# A nanobody against the helical face of a DUF2478 protein

The surface covered by this nanobody lay on two helical stretches of a DUF2478 domain-containing protein from unclassified Betaproteobacteria. One stretch was largely polar and acidic, while the other mixed aromatic side chains with arginines.

Target sequence: MEGDIMKRKFQLLPGVVQVSLEHGETPVDIVPVLSDAAKLARAKRRQDLLVVSGLGDPATSQAVSTAIEEIYALGAPPPFRIAFVACMLPQYNVYHFAERYAQRFGIVAKVLVSLRDAKDWLGLREDLRSAVVQR

Starting nanobody: DVQLQESGGGSVQAGGSLTLSCTASGLNIRSSSMGWYRQAPGKERELIATIRNPRRAFYKDSVQGRFIITRDNTGDNTKSTVTLQMNRLKPEDTAVYYCNTIDFETEKETWGQGTRVTVSS

Predicted starting complex, target first:
Amino acid sequence: MEGDIMKRKFQLLPGVVQVSLEHGETPVDIVPVLSDAAKLARAKRRQDLLVVSGLGDPATSQAVSTAIEEIYALGAPPPFRIAFVACMLPQYNVYHFAERYAQRFGIVAKVLVSLRDAKDWLGLREDLRSAVVQR
Amino acid sequence: DVQLQESGGGSVQAGGSLTLSCTASGLNIRSSSMGWYRQAPGKERELIATIRNPRRAFYKDSVQGRFIITRDNTGDNTKSTVTLQMNRLKPEDTAVYYCNTIDFETEKETWGQGTRVTVSS
């Protein structure tokens, strides 16, 4: 049962590895999870990460900054983009700090408050077909 | 608040070496990073090297192998000093070098006033 939840962490999208933390797995494990996502992105020639946070404890600035350093150490070429989807204010604040911290390493990060906005920022568009009712 | 004292810098000929030093007081030693940026005339400021501890030091590719960043705490753990040993200096290393600290618990970033380094042919 727990193994099935862990198998759902990563999804490959065009140019993007999506990693989801929605199942309430412990936030202190974000470092190895994001490191593995970046390794997968490198192996599958994706330049972007989409990190979807759940309702669990918020990540800390120590953990997210460590994760960014691990990603940089993998040698991913710039521009490498990370979209963070926050669903709680403490998560938003931590990921907003992560935007500034990632910039030090040539990594472009952005915190967003919806999955749709994050996909739009990464160029993964579905929205215009849904708005076919132009009137 | 974090207070920074920078030292070092000056002029050298190409191929020479310089050491920059920066001491921070009031910094959370266990949850922080220190590092060096530089800004050449007409260029944007760029990260050169950053360090948390000896196993977590990172360098810009252009200085890898020539520059060495180290971080030391005083014996009473009230101050943390970062040192940048710059070897085999080139004219393109000419810039103002800025000490930088980040405290990860407060998310506060502090900058030094800058130290000029000039490398002549």

Numbering is sequential along each chain, with no antibody scheme applied. Each variant was compared with the parent sequence, the best design up to that point. The structures and binding effects, however plausible, were all computed, not measured.

## 1. E107N

Taken alone, E107N was predicted to bind far less tightly than the parent sequence. In CDR3, E107 had hydrogen-bonded to target S61 and packed against S61 and F97. The variant had no reliable docking geometry, perhaps because asparagine was too short to reach these partners.

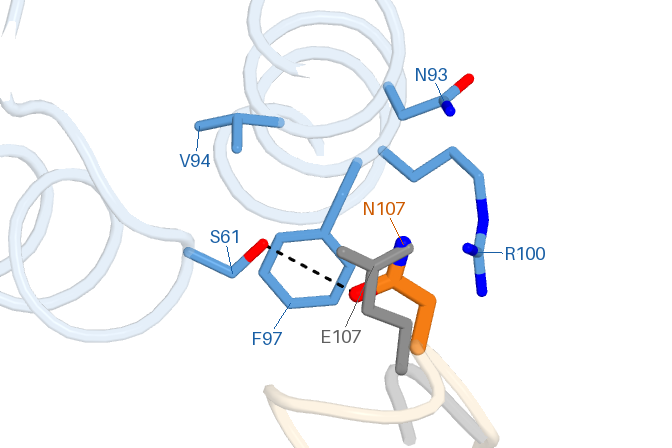
Binder E107N near target S61, F97 and R100, with the old side chain gray, the new one orange and target residues blue. Each close-up shows one of several predicted models, with close polar atoms joined by dashes; the discussion ignores those that don't recur across predictions.

## 2. F58L

Within CDR2, F58L increased predicted affinity and was carried forward. The phenylalanine had rested on target E69 and A73, whereas leucine kept E69 and exchanged A73 for Y72 and F105. The smaller, branched side chain apparently fitted better against these aromatic rings.

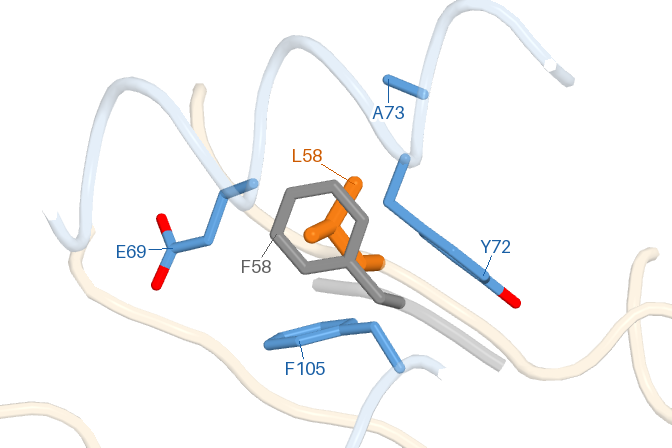
Binder F58L beside target E69, Y72, A73 and F105.

## 3. R52D

With R52D included, the binder was expected to fall far short of the parent sequence. This CDR2 arginine had hydrogen-bonded to target S65 and T66, and both packed and formed a salt bridge with E69. No dependable pose emerged for aspartate, whose charge probably repelled E69.

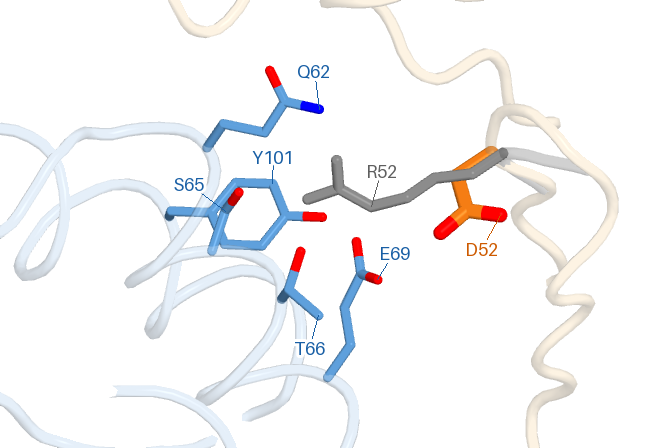
Binder R52D, overlaid on the earlier pose, near target S65, T66 and E69.

## 4. P54R/L58F

The CDR2 pair P54R/L58F greatly loosened the predicted hold, leaving the pose uncertain. P54 had made no persistent target contact, while L58 had packed on target E69, Y72 and F105. Since the starting design had docked with F58, replacing the proline may have disturbed the loop, beyond the cost of losing leucine.

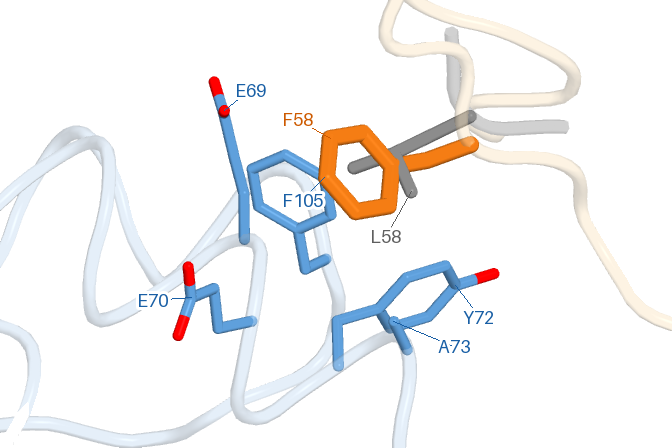
The binder's L58F mutation beside target E69, Y72 and F105.

## 5. N100Q

Predicted affinity was essentially retained with N100Q, so the parent sequence stayed. Both amides at this CDR3 position only grazed target R104, and the extra methylene found no new partner. A hydrogen bond from binder S31 to target Q62 appeared without evident benefit.

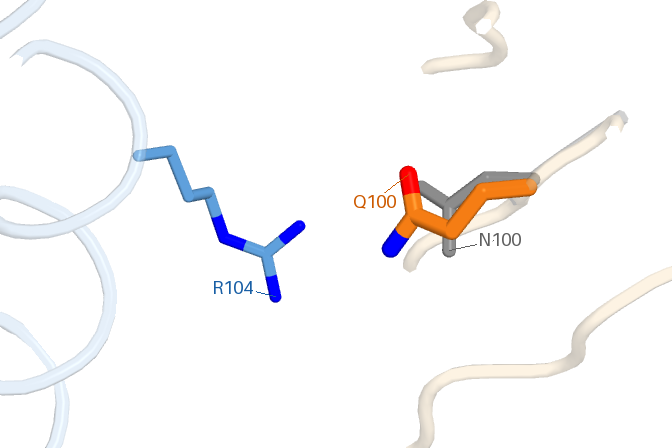
Binder N100Q near target R104.

## 6. R30T

On its own, R30T was predicted to bind about as tightly as the parent sequence and was not kept. Arginine and threonine at this CDR1 position both merely brushed target Q62, suggesting that the charge contributed little. Binder S31 again gained a hydrogen bond to Q62.

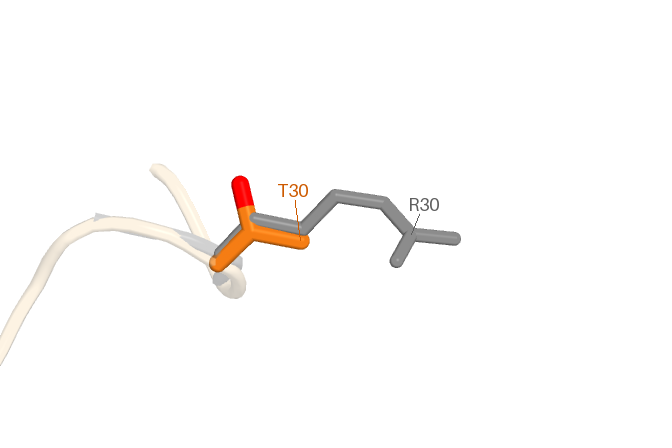
Binder R30T, with no target residue close enough to draw.

## 7. R30F

R30F did not appreciably alter computed affinity, and the parent sequence stood. A glancing contact with target Q62 became a hydrogen bond from the binder's backbone. Such a bond needs no particular side chain, and the ring found nothing to pack against.

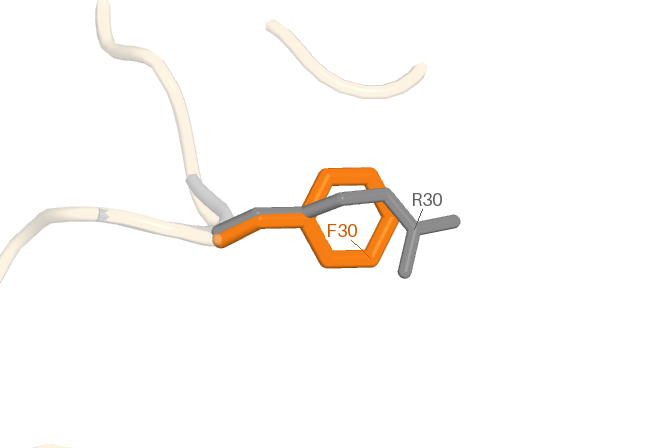
Binder R30F, with no target residue within drawing range.

## 8. L58M

Carrying L58M, the binder was expected to underperform the parent sequence badly. Leucine had nestled against target E69, Y72 and F105, but the methionine variant could not be placed with confidence. As methionine is also hydrophobic, the site seemed to favor leucine's compact, branched shape.

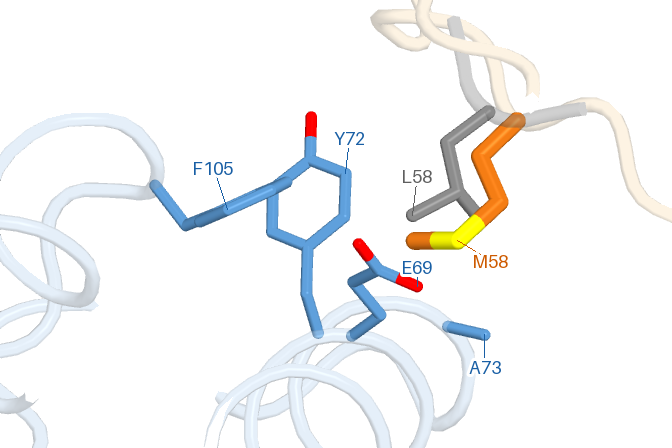
Binder L58M among target E69, Y72, A73 and F105.

## 9. F104M

F104M, in CDR3, made the modelled hold looser. The ring had packed on target Q62, S65, F97 and Y101, and methionine kept these except F97. Binder L58 also lost target Y72 and F105, so a flat ring here may have helped seat the wider interface.

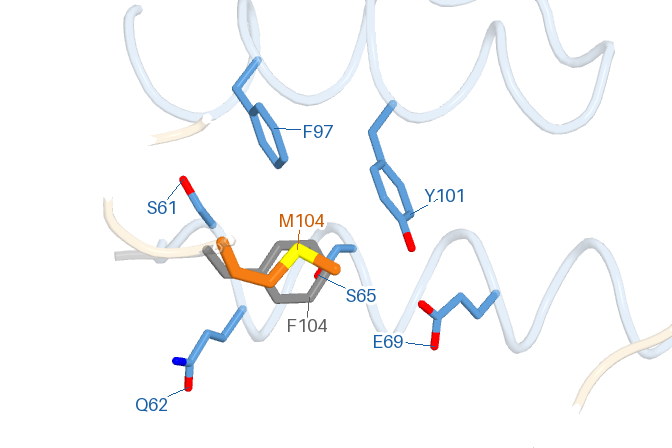
Binder F104M near target Q62, S65, F97 and Y101.

## 10. Y59F/E107Q

Predicted affinity improved with Y59F/E107Q, which became the parent sequence. In CDR2, Y59 had made a backbone hydrogen bond to target Y72, which F59 only skimmed. Q107 kept the hydrogen bond to target S61 and the packing on F97, though not the packing on S61, and binder T50 lost target F105.

These contacts did not explain the gain, and neither mutation was tested alone. Glutamine does preserve glutamate's length, which may be why it was accommodated where asparagine was not.

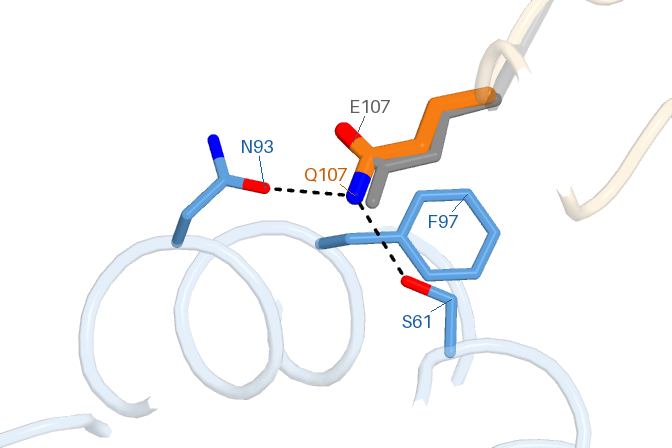
The binder's E107Q mutation beside target S61, N93 and F97.

## 11. R52T

By itself, R52T was predicted to bind less tightly than the parent sequence. Threonine hydrogen-bonded to target E69 but gave up arginine's salt bridge there and its contacts with S65 and T66. A new hydrogen bond from binder N100 to target R104 did not compensate. With R52D, this suggested a need for length and positive charge.

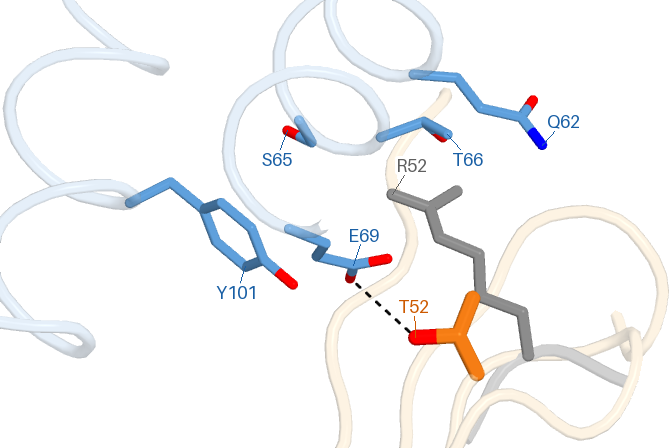
Binder R52T facing target S65, T66 and E69.

## 12. F104H

F104H greatly increased predicted affinity and was carried forward. Histidine kept phenylalanine's packing on target Q62, S65, F97 and Y101, adding a hydrogen bond to S65 and a backbone-to-backbone one with Q62. A polar ring plausibly suited a site that was part aromatic and part polar.

Elsewhere, binder Y37 gained packing on target R104, binder R56 a salt bridge with target E69, and binder Q107 a hydrogen bond to target R100. Binder R52 lost its contacts with target T66.

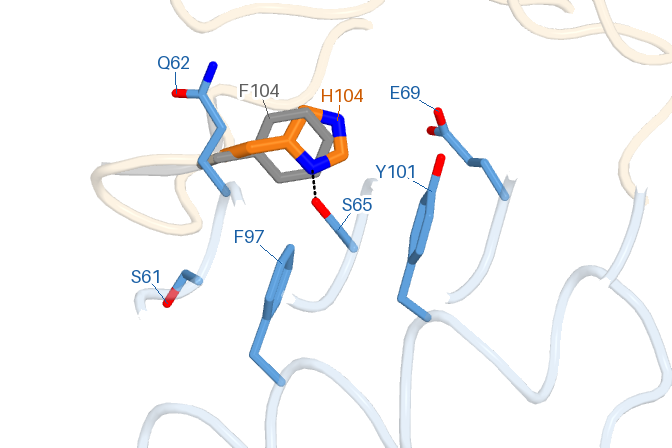
Binder F104H among target Q62, S65, F97 and Y101.

## 13. T50A

With T50A present, the binder was expected to trail the parent sequence by a wide margin. This CDR2 threonine had been packing on target F105 again, whereas alanine made no lasting contact. Binder R52 lost its hydrogen bond to target S65 and its packing on E69, and binder R56 its salt bridge with E69, suggesting that threonine helped position the loop.

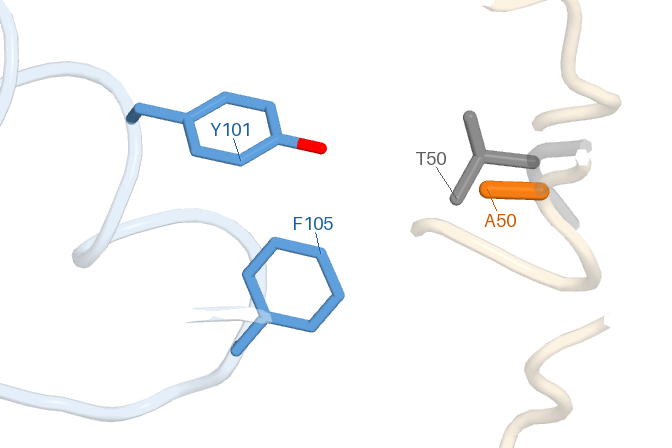
Binder T50A near target Y101 and F105.

## 14. R56Y/I102M

R56Y/I102M left the predicted hold far looser, with no trustworthy pose. In CDR2, R56 had formed salt bridges with target E69 and E70, and in CDR3, I102 had packed on target F97 and Y101. Lost charge, altered packing or both could have been responsible.

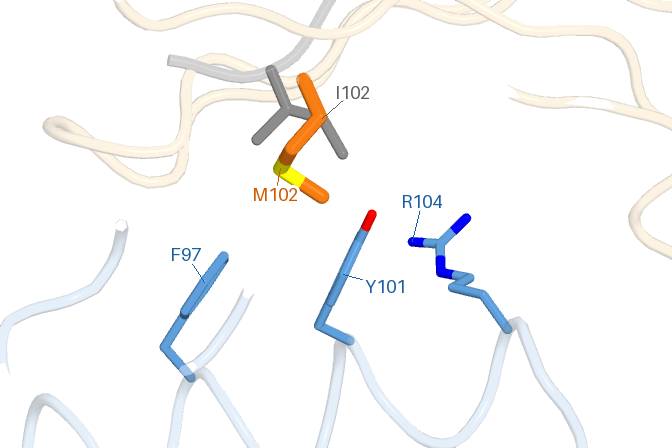
The binder's I102M mutation near target F97, Y101 and R104.

## 15. R30S

Modelled affinity was retained with R30S, and the parent sequence was unchanged. Serine, like arginine, scarcely reached target Q62, and binder Q107 lost its hydrogen bond to target R100 at no clear cost. Position 30 again looked peripheral.

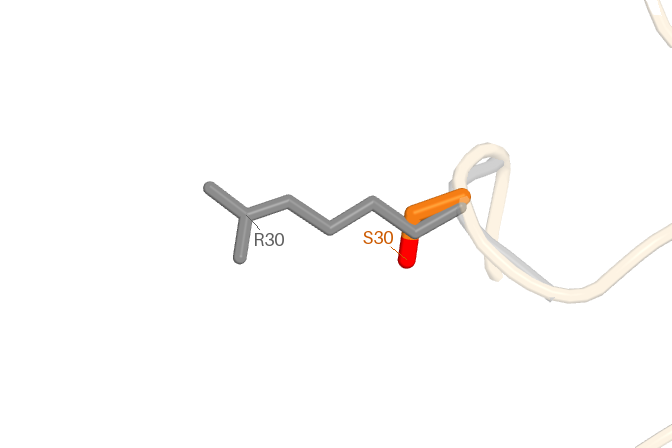
Binder R30S, with no target residue near enough to show.

## 16. E109L

Taken alone, E109L was predicted to bind much less tightly than the parent sequence. This CDR3 glutamate, paired with target R100 at the start, had by now formed a salt bridge with target R104, which leucine only grazed. Binder R52 and R56 also lost contacts with target E69, and binder H104 with target F97. The charge pair probably helped anchor the pose.

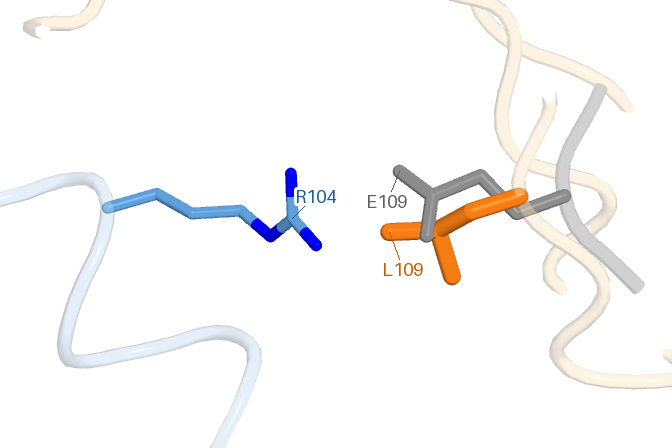
Binder E109L beside target R104.

## 17. I102L

I102L decreased computed affinity. Both isomers packed on target F97 and Y101, so the direct contacts offered no explanation. However, binder H104 lost its packing on target F97, and binder R52 its packing on target E69, hinting that isoleucine's β-branch supported the surrounding geometry.

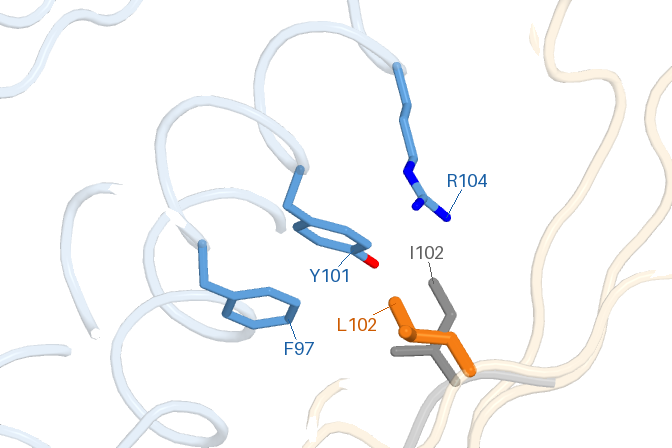
Binder I102L against target F97, Y101 and R104.

## 18. R56M

With R56M, the binder was expected to fall well behind the parent sequence. Methionine hardly met target E69 and E70, with which arginine had formed salt bridges. Binder R52 lost its hydrogen bond to target S65 and its packing on E69, and binder H104 lost target F97. As with R56Y/I102M, the missing positive charge was a likely cause.

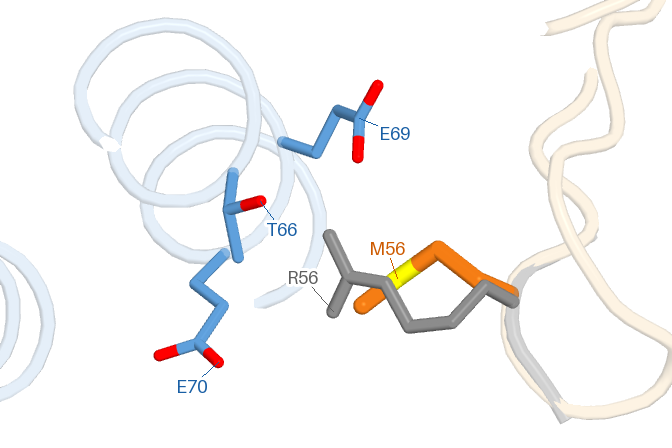
Binder R56M near target T66, E69 and E70.

## The final design

The best design carried F58L/Y59F/F104H/E107Q and was predicted to bind far better than the start, with a confidently modelled interface.

Final nanobody: DVQLQESGGGSVQAGGSLTLSCTASGLNIRSSSMGWYRQAPGKERELIATIRNPRRALFKDSVQGRFIITRDNTGDNTKSTVTLQMNRLKPEDTAVYYCNTIDHETQKETWGQGTRVTVSS

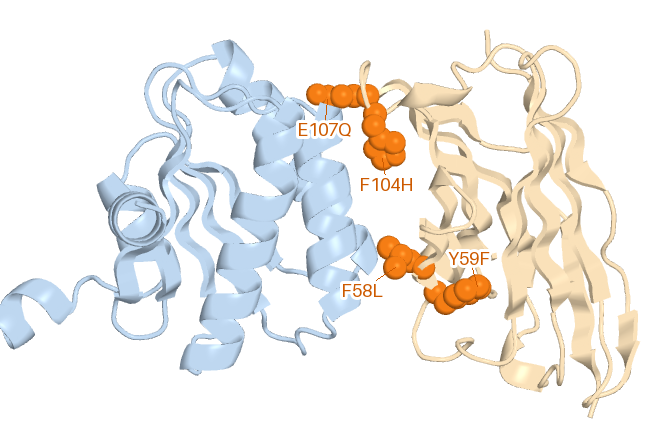
The final complex, with the target pale blue, the binder pale orange and side chains that differ from the start as orange spheres.

## What this target wants from a binder

The predictions favored complementary charges around a closely fitted hydrophobic patch. Binder R52 and R56 supplied long, basic side chains for target E69 and E70, while binder E109 supplied an acid for target R104. Between them, target Y72, F97, Y101 and F105 were best met by the branched side chains of binder T50, L58 and I102. Framework Y37 and L47 covered target R104, with L47 also on F105, though neither was varied.

At binder position 104, the models preferred histidine, a ring that could both pack and hydrogen-bond. At 107 they accepted a long polar side chain reaching target S61 and F97, with glutamine favored in combination with F59, whose backbone bonded to target Y72 in the final model. Binder positions 30 and 100 offered little with the residues tried.

The predictions argued against removing or reversing the paired charges, shortening binder residues 50 or 107, and possibly replacing P54. They also disfavored treating hydrophobic residues as interchangeable, since methionine at 58 or 104, and even leucine at 102, weakened modelled binding.